The target was a Veg family protein from Lactobacillaceae, or possibly one domain of it. The binder was an antibody Fv.

Target sequence: MMLTIDSIKELLKEHVGDRLKIIAQAGRKRKIEHFGVLKEVYPAVFIVDLDKESDSFERISYSYRDVLTKDIELIFSE

Starting Fv: VH: QVQLVQSGSELKKPGASVKVSCKASGYTFTDYDMNWVRQAPGQGLEWMGWIHTYTGAPTYAQGFTGRFVFSLDTSVSTAYLQISSLKAEDTAVYYCARDRTPAVPGIRSHTGMDVWGQGTTVTVSS VL: DIQMTQSPSTLSASVGDRVTITCRASQSISKWLAWYQQKPGKAPKLLIYKASNLESGVPSRFSGSGSGTEFTLTISSLQPDDFATYYCQQYFNGPFTFGQGTKLEIK

The site combined a helical face (S7, I8, L11, E14, H15) and nearby D18, V67 and L68 with the strand I72 to I75 and loops that included both ends of the chain. Target residues carry no prefix here, while H: and L: mark the antibody's heavy and light chains, each numbered sequentially. All structures and binding effects were computed, not measured, and may be mistaken.

The first variant was L:F92L, in CDR-L3, where the phenylalanine formed a backbone hydrogen bond with E78. Predicted affinity increased, and the substitution was kept. Leucine made the same bond, which needs no particular side chain, so the contacts did not explain the gain.

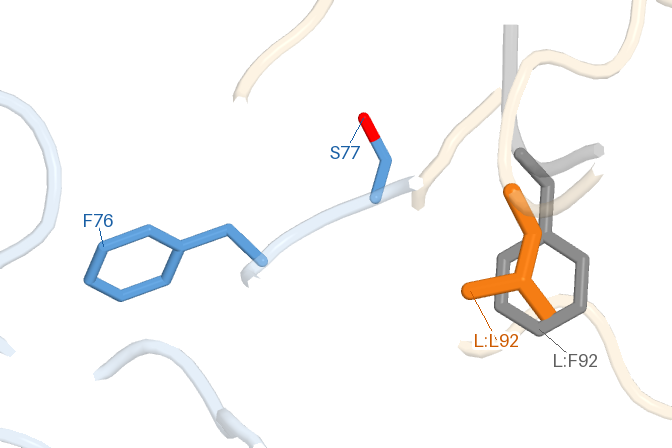
L:F92L near F76 and S77, with the old side chain gray, the new one orange and target residues blue. The close-ups each come from a single predicted structure, whose polar contacts are dashed; the text counts only contacts that most of the models share.

H:V104G replaced a CDR-H3 valine that rested against I8 and L11. The predicted effect was strongly negative, and no reliable binding mode emerged. Glycine probably left this hydrophobic patch uncovered and may also have loosened the loop.

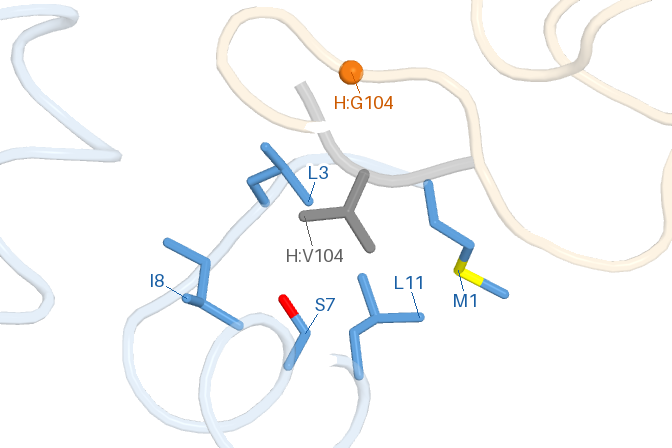
H:V104G with M1, L3, S7, I8 and L11.

H:D33A/H:V104I/L:W32L changed the same valine, an aspartate with no lasting contact, and a CDR-L1 tryptophan that lay against H15, D18, F76 and S77 and hydrogen-bonded to the F76 backbone. This variant came out ahead in the prediction and became the best design so far. H:I104 reached S7 as well as I8 and L11, H:A33 stayed out of contact, and L:L32 only grazed the target. Nearby, H:I107 lost L12, and H:H110 exchanged its hydrogen bond to S77 for packing. Fuller coverage of the helix may have helped, though no substitution could be credited alone.

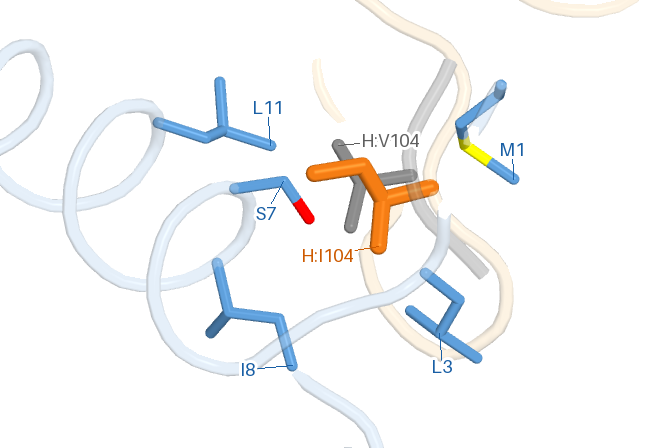
H:V104I with M1, L3, S7, I8 and L11.

Next came H:D31K/H:R108H/L:F96S. The aspartate brushed M1 and M2, and the phenylalanine leaned on E78. The arginine covered I75 while its backbone bonded to L74, F76 and S77. The combination was computed to be unfavorable. Histidine preserved the arginine's contacts and lysine settled against M1, but serine did not reach E78. That loss may have mattered, as may the removal of a positive charge near the acidic C-terminus.

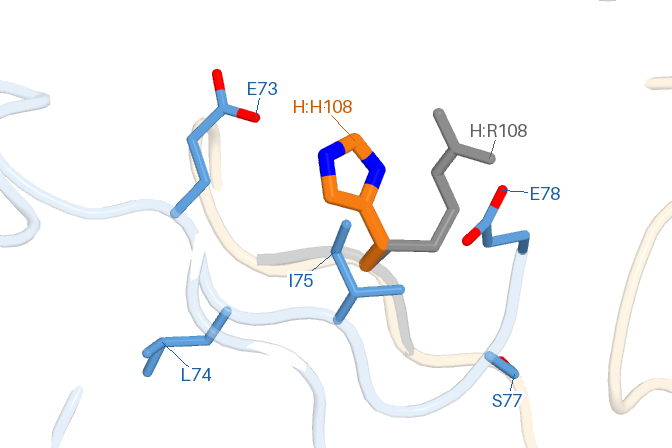
H:R108H with E73, L74, I75, S77 and E78.

H:R100Y/H:P105L/L:Y91K altered an arginine salt-bridged to E14, a proline touching L3, and a tyrosine with a backbone hydrogen bond to S77. The variant was expected to be a much weaker binder and could not be placed with confidence. Tyrosine cannot form a salt bridge, and leucine lacks proline's backbone restraint, so either could have contributed.

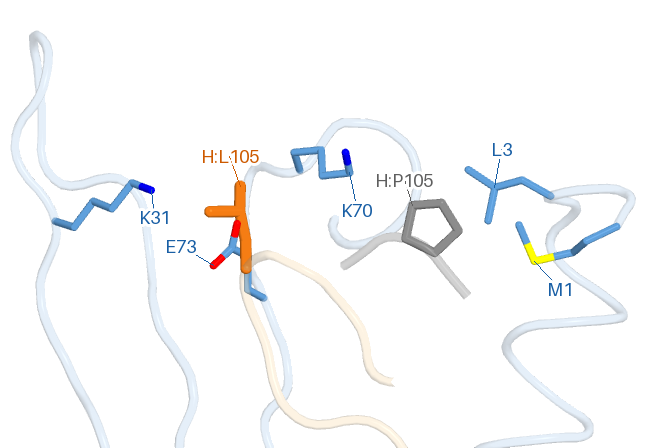
H:P105L overlaid on the earlier design's pose, with target residues including M1, L3, K70 and E73.

H:I104S/H:P105R/H:R108H changed the CDR-H3 residues that met the helix, L3 and the strand, respectively. Predicted affinity decreased sharply, leaving no dependable pose. A polar serine and a charged arginine were probably poor partners for the nonpolar surface of L3, I8 and L11.

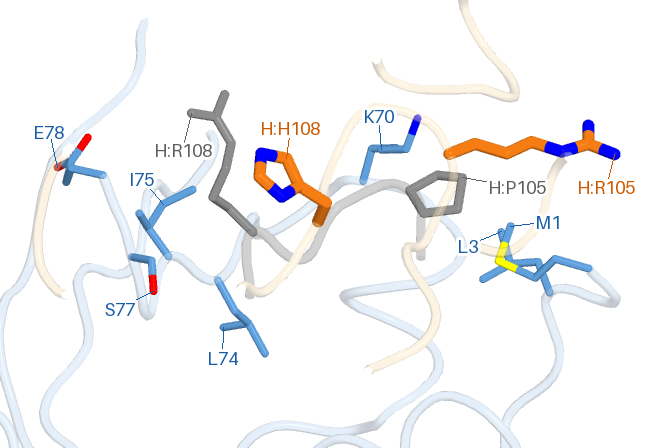
H:R108H and H:P105R overlaid on the earlier design's pose, with M1, L3, K70, L74, I75, S77 and E78.

In H:R100K/H:A103W/L:F96N, the original residues were the partner of E14, an alanine without steady contact, and the ring beside E78. The variant fell far behind in the prediction. Lysine and asparagine made no lasting contacts, tryptophan merely skimmed M1, and L:Y91 lost its bond to S77. A new salt bridge from H:R108 to E78 evidently did not compensate. Positive charge alone seemed insufficient to hold E14, perhaps because lysine lacks arginine's reach and broad hydrogen-bonding group.

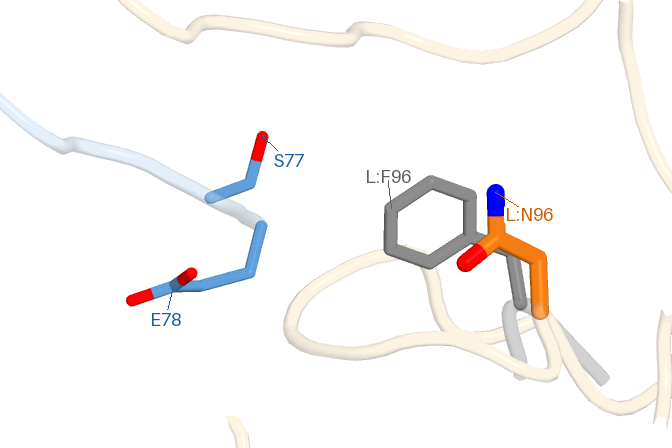
L:F96N with S77 and E78.

H:I104Y/H:P105F/L:N93R replaced the isoleucine on S7, I8 and L11, the proline on L3, and an asparagine at the edge of E78. It was computed to be highly unfavorable. Tyrosine reached M1 and L3 but gave up I8, while phenylalanine left L3 and only grazed K70. The arginine remained marginal. The rings may have been too bulky to sit where the compact side chains had.

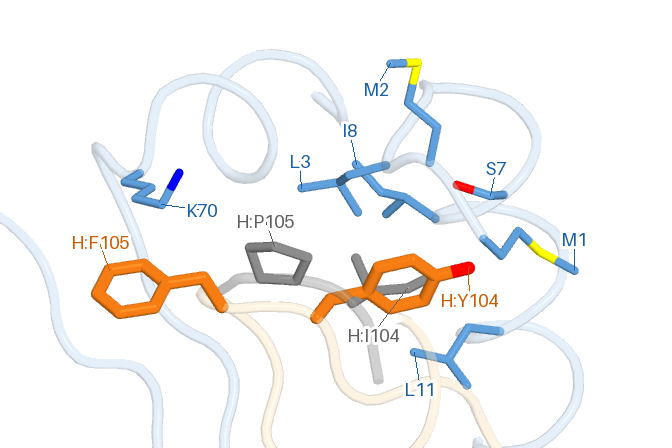
H:I104Y and H:P105F with M1, M2, L3, S7, I8, L11 and K70.

H:I107W/H:S109K/L:K50Q involved three well-connected residues. The isoleucine nestled among I8, L11, V67, L74 and F76, and the serine touched L11 and hydrogen-bonded to H15. The CDR-L2 lysine paired with D18 and the E14 backbone. The predicted effect was severely negative, with no trustworthy pose. Larger side chains probably crowded the hydrophobic pocket and the helix, and glutamine could not replace the charge pair.

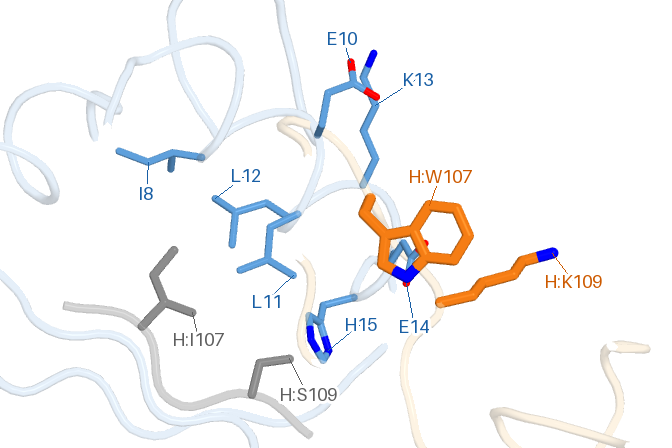
H:I107W and H:S109K overlaid on the earlier design's pose, with I8 and E10 through H15.

H:I104V/H:S109N/L:G94P restored the original valine, changed the serine at L11 and H15, and replaced a glycine lying just within reach of E78. Predicted affinity dropped steeply. Valine lost S7, and asparagine kept the H15 bond but exchanged L11 for F76. Proline made no steady contact, and L:F96 and H:H110 stopped packing against the C-terminus. Thinner helix coverage and a distorted CDR-L3 were both plausible causes.

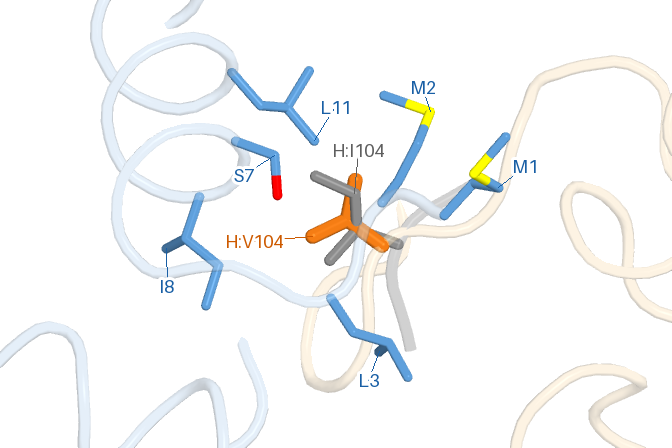
H:I104V with M1, M2, L3, S7, I8 and L11.

L:G94K changed only that glycine beside E78. Predicted affinity was essentially unchanged, and the glycine was retained. Lysine hydrogen-bonded to the E78 backbone, but L:F96 lost E78 and H:I107 lost I8, so gains and losses may have cancelled.

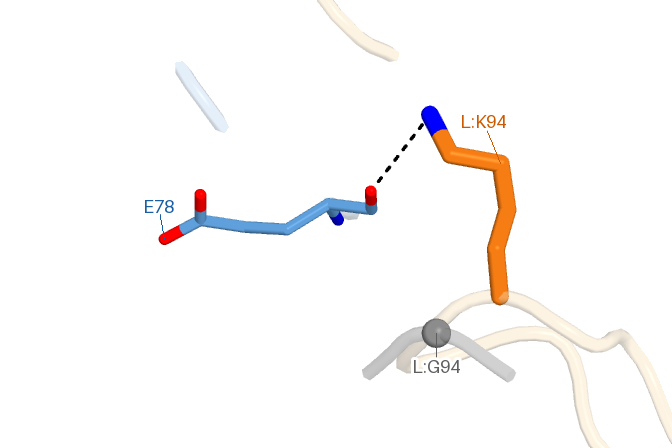
L:G94K with E78.

H:T28S trimmed a CDR-H1 threonine that had no persistent contact. The predicted effect was neutral, and the substitution was not kept. Serine also stayed clear of the target, as might be expected for a conservative change outside the interface.

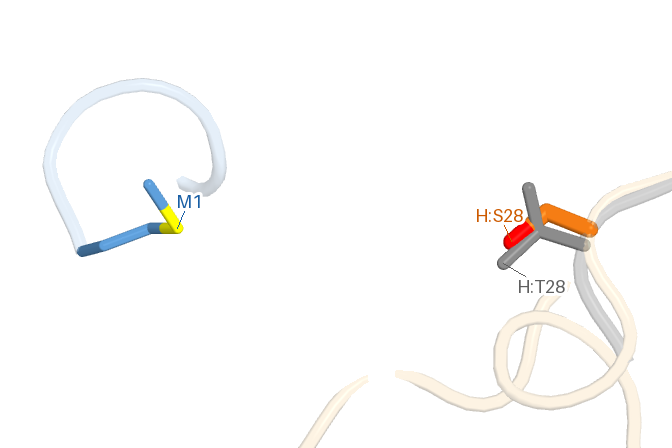
H:T28S with M1.

H:D31K/H:S109D/L:G94L revisited the aspartate near M1 and M2, the serine on L11 and H15, and the glycine near E78. The result was expected to be a far weaker binder. H:D109 kept the H15 bond without the packing, and the other new residues made no stable contact. The antibody shifted, gaining a bond from L:N93 to K21 but losing the E14 salt bridge, H:T101's contact with L11 and H:I107's with L74. A negative charge near E14 and D18 may have pushed it out of position.

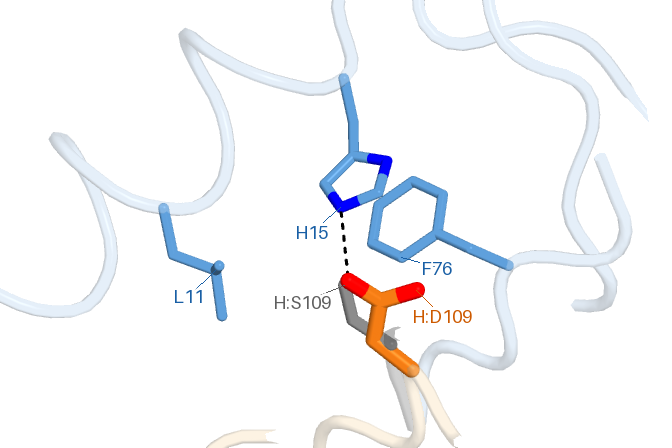
H:S109D with L11, H15 and F76.

H:T28M/H:G106W/L:Y91F changed the noncontacting threonine, a CDR-H3 glycine whose backbone bonded to L74, and the tyrosine whose backbone bonded to S77. The predicted effect was positive, making this the best design so far. Both bonds survived, and tryptophan added packing against V67, K70 and E73, while methionine stayed off the target. H:R108 and H:H110 also gained contacts with S77. The indole's coverage of previously unused surface was the likeliest explanation, although it was not tested alone.

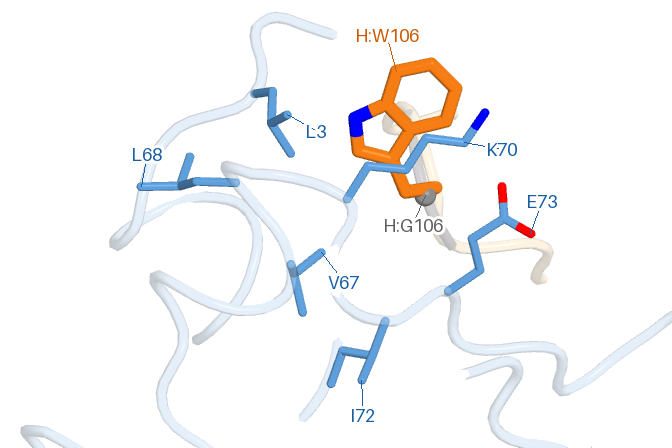
H:G106W with L3, V67, L68, K70, I72 and E73.

H:R100K/H:W106I/H:R108W replaced the partner of E14, the newly added tryptophan, and the arginine lying along L74 to S77. This variant came out well behind in the prediction, and its placement was uncertain. It probably weakened the hold on both helix and strand, but the individual effects could not be separated.

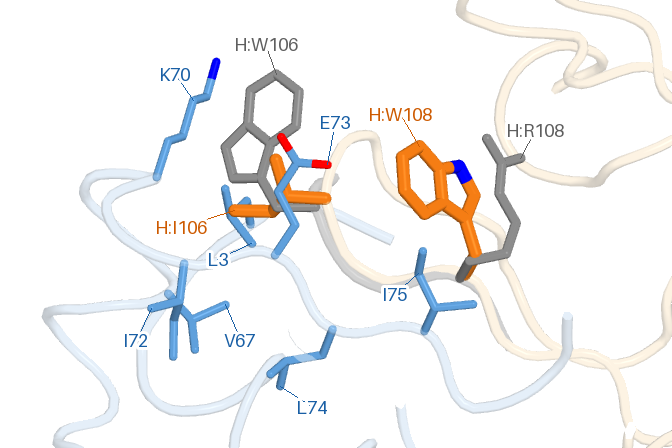
H:W106I and H:R108W overlaid on the earlier design's pose, with L3, V67, K70 and I72 through I75.

The best design overall therefore carried H:T28M/H:D33A/H:V104I/H:G106W and L:W32L/L:Y91F/L:F92L. It was expected to be a much stronger binder than the starting Fv, and its interface was modelled with confidence.

Final Fv: VH: QVQLVQSGSELKKPGASVKVSCKASGYMFTDYAMNWVRQAPGQGLEWMGWIHTYTGAPTYAQGFTGRFVFSLDTSVSTAYLQISSLKAEDTAVYYCARDRTPAIPWIRSHTGMDVWGQGTTVTVSS VL: DIQMTQSPSTLSASVGDRVTITCRASQSISKLLAWYQQKPGKAPKLLIYKASNLESGVPSRFSGSGSGTEFTLTISSLQPDDFATYYCQQFLNGPFTFGQGTKLEIK

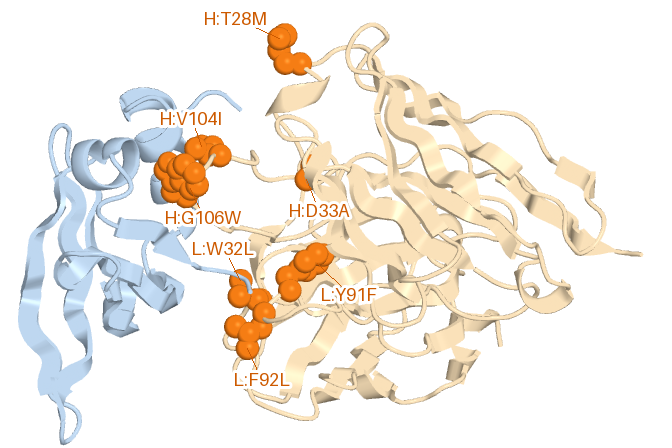
The final complex, with the target pale blue, the binder pale orange and side chains that differ from the start as orange spheres.

The predictions favored an interface carried by CDR-H3, with branched hydrophobic side chains at H:I104 and H:I107 covering I8, L11 and the pocket beside L74 and F76. They also favored proline at H:105 against L3, a broad aromatic at H:106 over V67, K70 and E73, and a small serine at H:109 beside H15. Backbone hydrogen bonds from H:106 and H:108 held the strand. Around this core, H:R100 and L:K50 matched acidic E14 and D18, while CDR-L3 met the C-terminus through backbone bonds and the L:F96 ring.

The clearest change to avoid was stripping the side chain from H:104. Polar or aromatic residues there, bulk at H:107, and replacements of H:R100, H:P105, H:R108, H:S109 or L:F96 were also disfavored in the predictions, though only in combinations, which left each one's share uncertain.